The target is the plasmid stabilization system protein ParE from Bacteroidales, possibly a single domain of it.

Target sequence: MKIKFLIAAEEHLEDIYNSIAGTNEHAAVRLYNDFLDEIDRLRDFPLMAAVEPVLINEPQIFRGLIVKHNYKVIYYIKGDTVYIAAIWDCRQDPKTNRKKIK

Starting nanobody, numbered sequentially along the chain: QVQLQESGGGLVQPGGSLRLSCAASGRFFGLDIFSWFRQAPGKEREFVATADFARGSTFYADSVQGRFTVSRDNAKNTVYLQMNSLKPEDTAVYYCAIRRNEYFPDNGEYWGQGTQVTVSS

In silico complex, binder last:
Amino acid sequence: MKIKFLIAAEEHLEDIYNSIAGTNEHAAVRLYNDFLDEIDRLRDFPLMAAVEPVLINEPQIFRGLIVKHNYKVIYYIKGDTVYIAAIWDCRQDPKTNRKKIK
Amino acid sequence: QVQLQESGGGLVQPGGSLRLSCAASGRFFGLDIFSWFRQAPGKEREFVATADFARGSTFYADSVQGRFTVSRDNAKNTVYLQMNSLKPEDTAVYYCAIRRNEYFPDNGEYWGQGTQVTVSS
Repeated sequence: MKIKFLIAAEEHLEDIYNSIAGTNEHAAVRLYNDFLDEIDRLRDFPLMAAVEPVLINEPQIFRGLIVKHNYKVIYYIKGDTVYIAAIWDCRQDPKTNRKKIK
Repeated sequence: QVQLQESGGGLVQPGGSLRLSCAASGRFFGLDIFSWFRQAPGKEREFVATADFARGSTFYADSVQGRFTVSRDNAKNTVYLQMNSLKPEDTAVYYCAIRRNEYFPDNGEYWGQGTQVTVSS
């Protein structure tokens, strides 16, 4: 499978990185690497994450890959490509996270 | 788009030092693969150094090993090339380049316009 970030998902990752890097850059770099290492696995195991129940009524079938306990990588599959649509912080209000899907 | 701007070039005597800067504008560049290249007049562009700051690895051409060091600032959008013990054969236009991860929308190679380094008496 190919992997592609939507622009919004790249911006979400950048925002998460920058929010941590100001106080602990080593932790921010480790988290960045953890995201990409888990996302890399979707090339071989695109169905490894469960269908995301919060998005069950959306036109796409969204899945939520958990990273480092607190984050979800929201993705869907179309053709030969896994599209990374958003990154949610699971500590935030679900309403705020749902606005990150578009 | 990603834009790169080199600075810090100039005229220096043999044995001197310079620090080049590469400022990136746009997204998440502090963790892309950064490279330095140089081109002397009438010669092909040659590799100088590369850094993968995400994985903590660096690699240098044999001609500069032990004399040049790549680093970045903690504000994350500036990469440096510290050049010590400069020799006349280091005279060139120095370019920085990045390669973005292929997963991101703005993937590919991006180059600065270069900065001149001249090492002479």

Nothing here is measured in a lab: every structure and every outcome is a computer prediction.

Problem: What does A54→H do in the binder's CDR2?

Solution: The modelled interaction gets much weaker. A54 rests against target Y32 and hydrogen bonds to N33 through its backbone. Histidine still bonds to N33 but trades Y32 for L36, and binder R55 loses its salt bridge to target D37. The ring is probably too bulky here. The starting sequence remains the working design until a mutant improves on it.

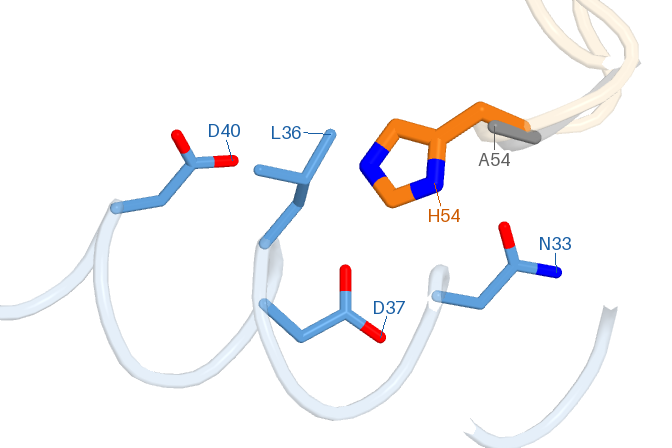
A54→H near target N33, L36 and D37, with the old binder laid onto the new pose, the old side chain gray, the new one orange and target residues blue. Dashes in these pictures mark polar contacts in a single prediction; the text counts only contacts that most of the models share.

Problem: How does R55→T + R100→N, in CDR2 and CDR3, fare?

Solution: This mutant is far less likely to bind, by the model. The two arginines form salt bridges with target D37 and E10, respectively, which neutral replacements cannot do. No reliable pose emerges, and the two effects cannot be separated.

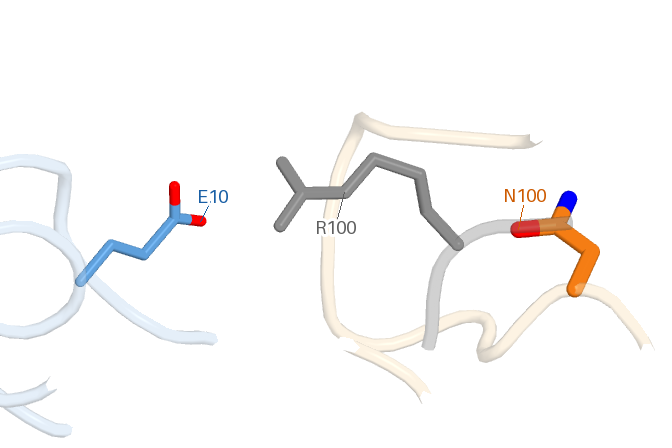
R100→N beside target E10.

Problem: What follows from F53→W + Y103→L, in CDR2 and CDR3?

Solution: The pair is predicted to weaken binding greatly. Either ring at 53 only grazes target V29. Y103 lies against target I3, F5, I39 and D40, hydrogen bonding to D40 and, backbone to backbone, to F5. Leucine keeps the strand contacts at I3 and F5 but misses the helix residues I39 and D40, which may contribute to the loss.

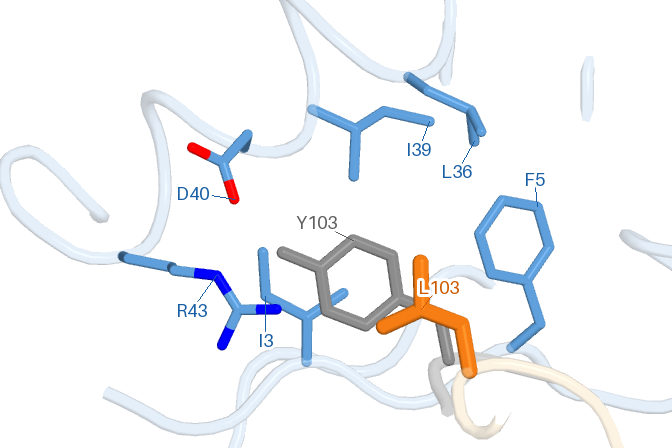
Y103→L among target I3, F5, I39 and D40.

Problem: What happens with R27→Y + R55→L, in CDR1 and CDR2?

Solution: The calculation strongly disfavors it. Neither new side chain can replace the salt bridges from R27 to target E10 and from R55 to target D37. Lost charge pairing is a plausible cause, but the pose is too uncertain to show new contacts.

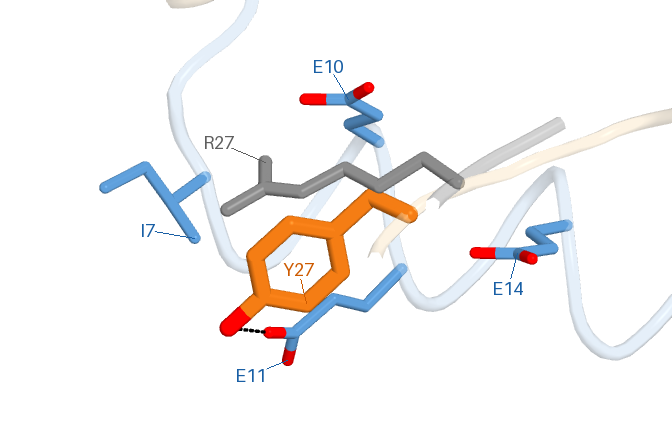
R27→Y near target E10, E11 and E14.

Problem: What does R27→Y do alone?

Solution: It is predicted to destabilize the complex. Arginine packs against target E10 and pairs with its charge, whereas tyrosine merely brushes E14. This acidic patch seems to suit arginine better in the starting pose. The drop is smaller than in the previous mutant, so R55→L apparently adds its own cost there.

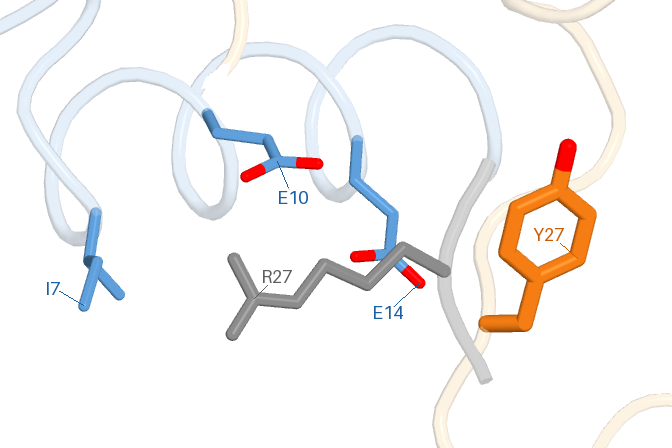
R27→Y beside target E10 and E14.

Problem: How does F53→Y + Y103→S compare with the working design?

Solution: The modelled interaction weakens. Position 53 still hardly meets target V29. Serine keeps the contacts with target I3 and F5 and adds a hydrogen bond to the I3 backbone, but cannot reach I39 or D40. Binder F29 gains contact with target Y17, and binder E102 a backbone bond to target K4, yet these apparently do not compensate.

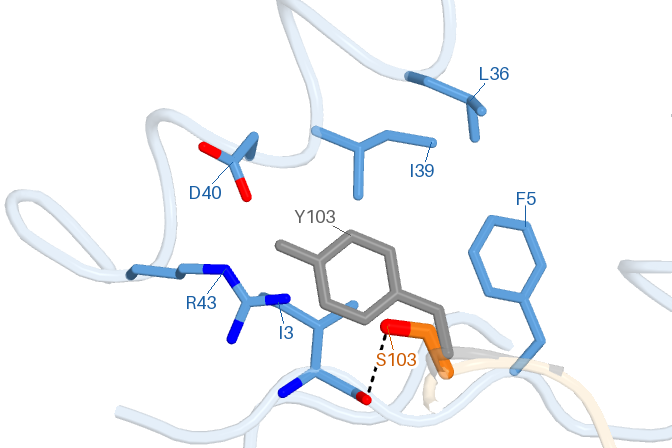
Y103→S among target I3, F5, I39 and D40.

Problem: What is the effect of F28→L in CDR1?

Solution: Binding is predicted to weaken. Phenylalanine lies against target E14 and Y17, while leucine reaches only E14. With nothing gained elsewhere, leaving the Y17 ring less covered is a likely explanation.

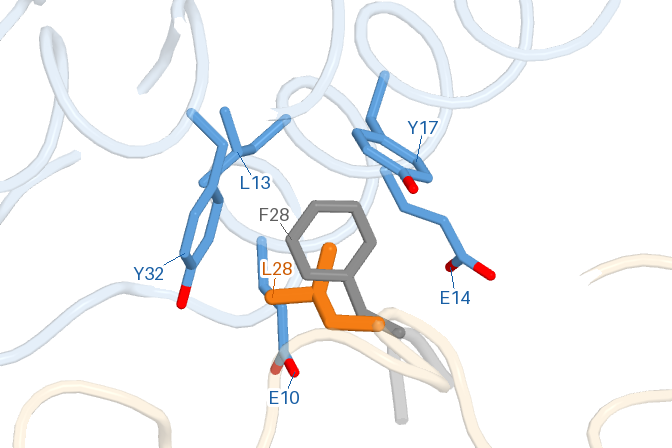
F28→L near target E14 and Y17.

Problem: What comes of E102→W + Y103→D in CDR3?

Solution: By the model, binding becomes much less likely. E102 has only a glancing contact with target R43, but Y103 is closely engaged. Aspartate would remove its ring and bring negative charge toward target D40. This is only an inference, since there is no dependable pose and the tryptophan may also matter.

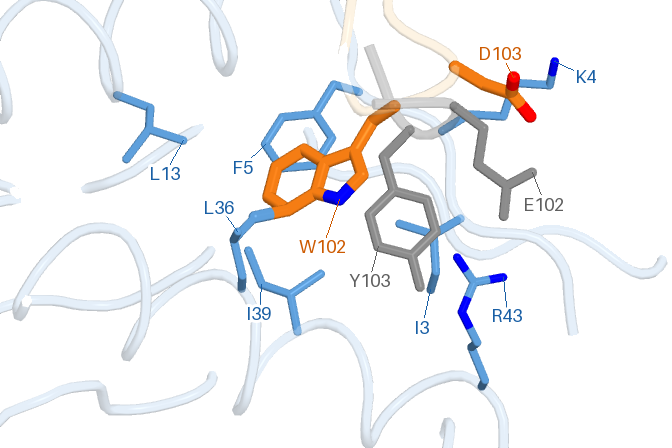
E102→W + Y103→D near target K4, F5, I39 and R43.

Problem: How does R27→S + N101→G, in CDR1 and CDR3, turn out?

Solution: The mutant is disfavored by the calculation. Serine gives up the salt bridge to target E10 and just skims E14, while glycine loses a faint contact with target L36. The pose shifts: binder L31 leaves target Y17 and Y32, and binder A54 leaves Y32. Binder F29 and D32 move onto target Y17 and Y32, respectively, but seem to be poorer substitutes.

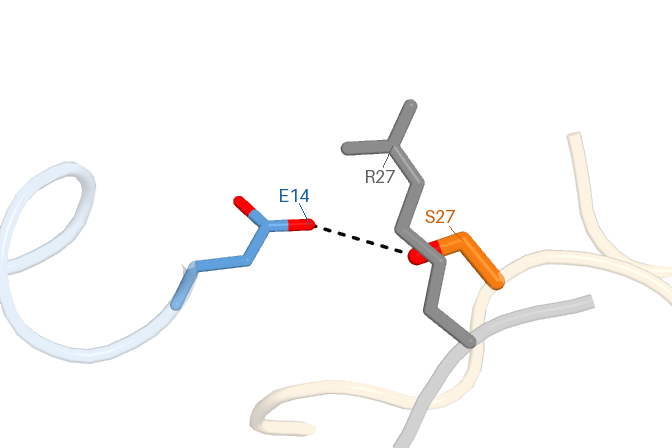
R27→S near target E14, with the old binder laid onto the new pose.

Problem: What does L31→N + Y103→H do, in CDR1 and CDR3?

Solution: A large loss of binding is predicted. L31 sits against target Y17 and Y32, and Y103 against I3, F5 and I39. More polar residues may suit both of these greasy patches poorly, though the model finds no trustworthy pose to support this.

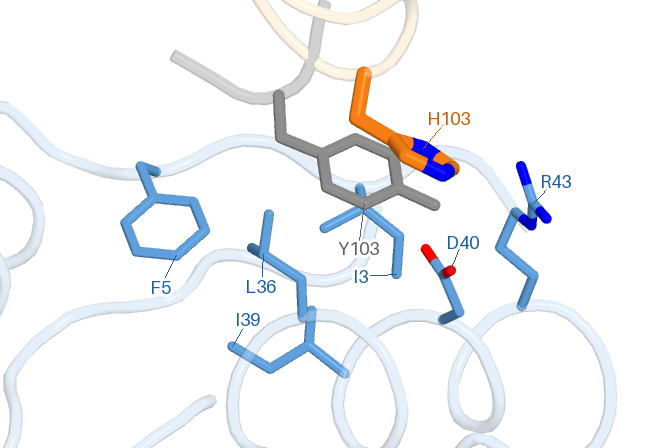
Y103→H near target F5, I39 and D40, with the mutant laid onto the earlier design's pose.

Problem: What about L31→F + R55→Y?

Solution: The pair is predicted to destabilize the complex severely. Phenylalanine meets the same target tyrosines as leucine, Y17 and Y32. Tyrosine at 55 still touches target N33 but loses the D37 salt bridge, while binder E102 gains a backbone bond to target K4. Added bulk or lost charge could be responsible, and the contacts do not settle which.

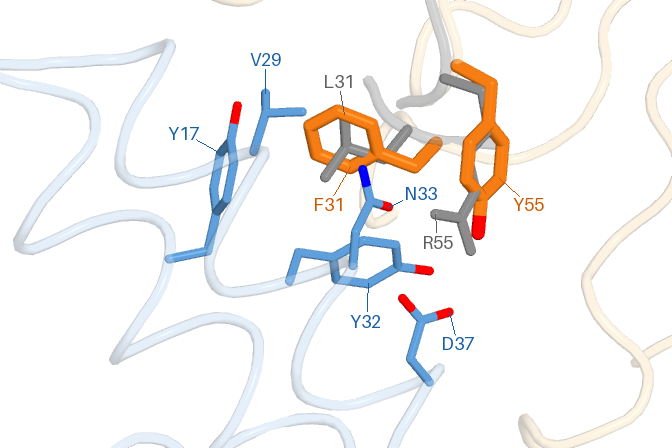
L31→F + R55→Y near target Y17, Y32, N33 and D37.

Problem: What does Y103→E do by itself?

Solution: The modelled interaction gets weaker. Glutamate holds target I3 and F5 and forms a salt bridge with R43, but lets go of I39 and D40. Binder R27 gains a bridge to target E14, while binder R55, F104 and P105 lose contacts with target D37, L13 and E10, respectively. New charge pairs seem unable to replace the tyrosine's fit.

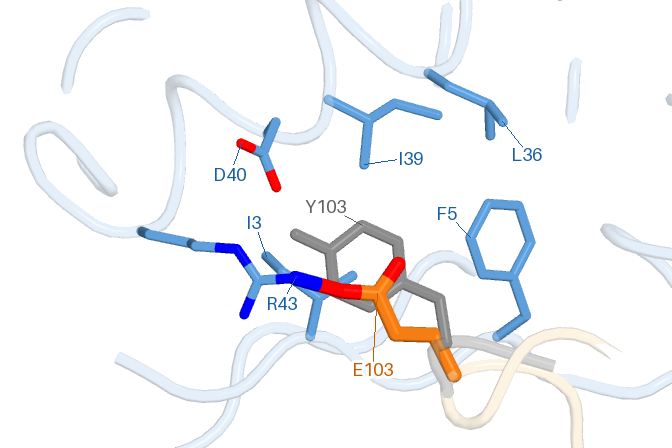
Y103→E among target F5, I39, D40 and R43.

Problem: How does F28→N + Y103→I fare?

Solution: It is predicted to strengthen binding and becomes the working design. Asparagine keeps target E14 but not Y17, and isoleucine keeps target I3 and F5 but not I39 or D40. The pose shifts, and target E14 gains a backbone hydrogen bond from binder G30 and packing from L31, though binder D32 brings a like charge close. Binder R27 loses its bridge to target E10, and binder A54 its bond to target N33. The reseated CDR1 may outweigh these losses, but neither mutation can be credited alone.

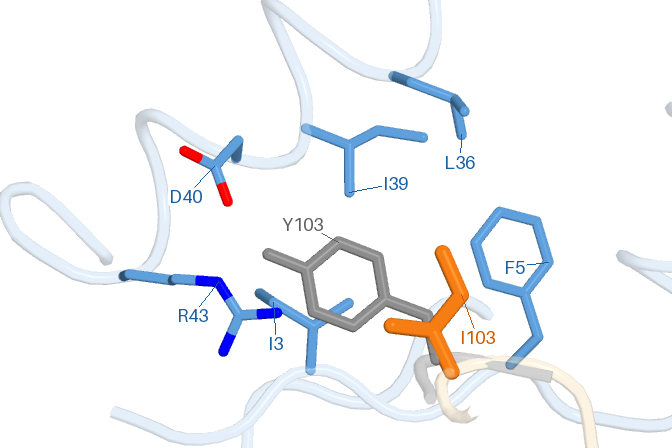
Y103→I among target I3, F5, I39 and D40.

Problem: On this working design, what does F53→L + E102→D do?

Solution: The calculation disfavors it heavily. Position 53 loses a light touch on target Y17 and still grazes V29, while 102 keeps its backbone bond to target K4. Hydrogen bonds from binder G30 to target E14 and binder R55 to target N33 disappear. Binder N74 gains one to target E25, and binder D32 moves away from target E14. These mixed changes do not readily explain so large a drop.

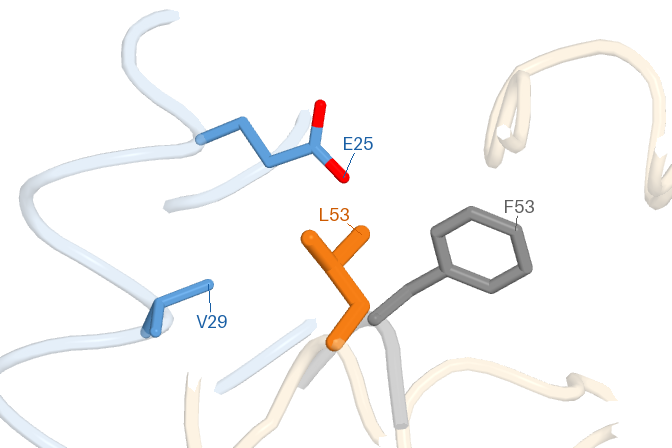
F53→L near target E25 and V29.

Problem: What is the effect of G30→V in CDR1?

Solution: The complex is predicted to be more stable, and the mutation is kept. Glycine offers only a backbone bond to target E14, whereas valine nestles against E14, Y17 and N18. Binder L31 now reaches target L13, binder F104 reaches target Y32, and binder D32 no longer sits near the like charge of target E14. A compact hydrophobic side chain appears to fill unused space along this helix.

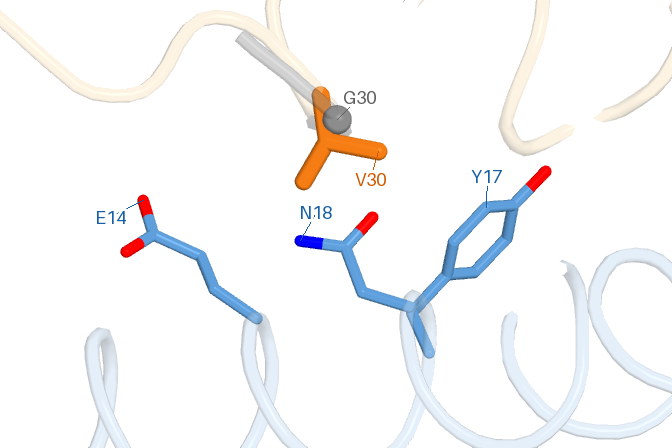
G30→V against target E14, Y17 and N18.

Problem: What happens when R55→A + I103→Y is added?

Solution: The modelled interaction gets stronger, making this the working design. Alanine keeps the packing with target Y32 and the backbone bond to N33, but gives up L36, another N33 hydrogen bond and the D37 salt bridge. Tyrosine regains target I39 and the hydrogen bond to D40. The restored ring plausibly drives the gain, although the pair does not isolate it. The D37 bridge is evidently dispensable in this setting.

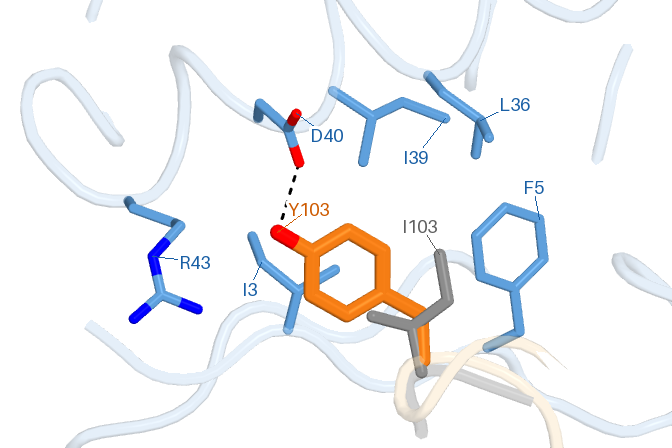
I103→Y among target I3, F5, I39 and D40.

Problem: What does P105→V do in CDR3?

Solution: This mutant is less likely to bind, by the model. Proline fits against target F5, I7 and E10. Valine keeps only E10, adding a backbone bond to it, and neighboring binder F104 loses target L13 and Y32. Proline's rigid ring probably both packs well and holds the loop in shape.

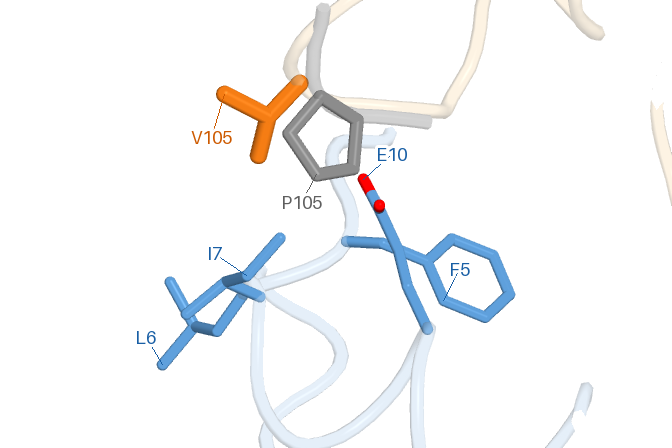
P105→V near target F5, I7 and E10.

Problem: How does G56→D + Y103→S, in CDR2 and CDR3, compare?

Solution: Predicted binding falls sharply. Aspartate presses on target V29, which glycine scarcely reaches, placing a charge against a nonpolar side chain. Serine again bonds to the target I3 backbone while losing I39 and D40, and binder F104 slips off target Y32. Either mutation could contribute.

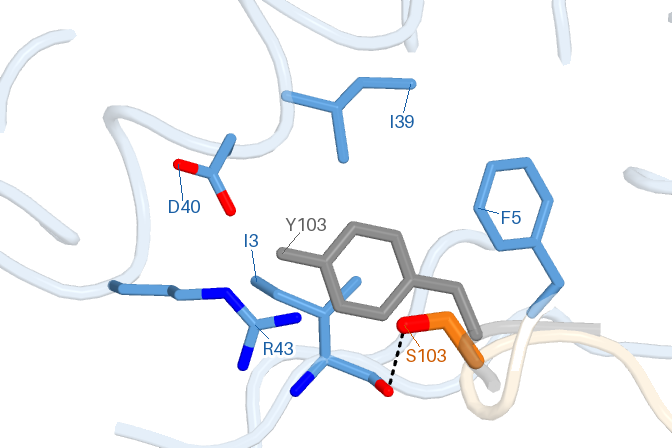
Y103→S among target I3, F5, I39 and D40.

The best design overall carries F28→N + G30→V + R55→A, with tyrosine back at 103. The calculation favors it greatly over the start and places its interface with confidence.

Final sequence: QVQLQESGGGLVQPGGSLRLSCAASGRNFVLDIFSWFRQAPGKEREFVATADFAAGSTFYADSVQGRFTVSRDNAKNTVYLQMNSLKPEDTAVYYCAIRRNEYFPDNGEYWGQGTQVTVSS

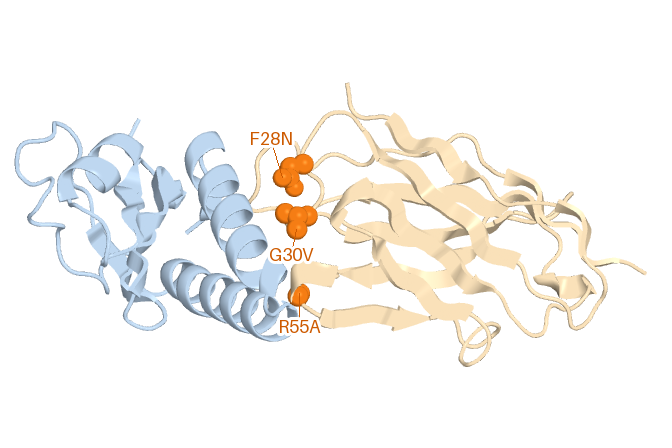
The whole final complex, with the target pale blue, the binder pale orange and side chains that differ from the start as orange spheres.

For this target, the predictions favor a CDR3 that pairs with the strand at target F5 and packs into the neighboring helices. Tyrosine at binder 103 spans target I3, F5, I39 and D40, although isoleucine is tolerated alongside F28→N. Aromatic F104 covers target F5, E10, L13 and Y32, and rigid P105 adds I7. Positively charged R100 pairs with target E10 and E14, though it is never tested alone.

In CDR1, the predictions favor compact hydrophobic side chains, V30 and L31, over the target surface formed by L13, E14, Y17, N18 and Y32, with binder N28 resting on target E14. In CDR2, small alanines at 54 and 55 sit against target Y32 and leave the backbone free to bond with N33.

The calculation argues against histidine at binder 54, valine at 105, and serine or acidic residues at 103. Every mutant that alters binder F53 or L31 is also disfavored, though each carries a second mutation. Close packing appears to matter more here than extra salt bridges.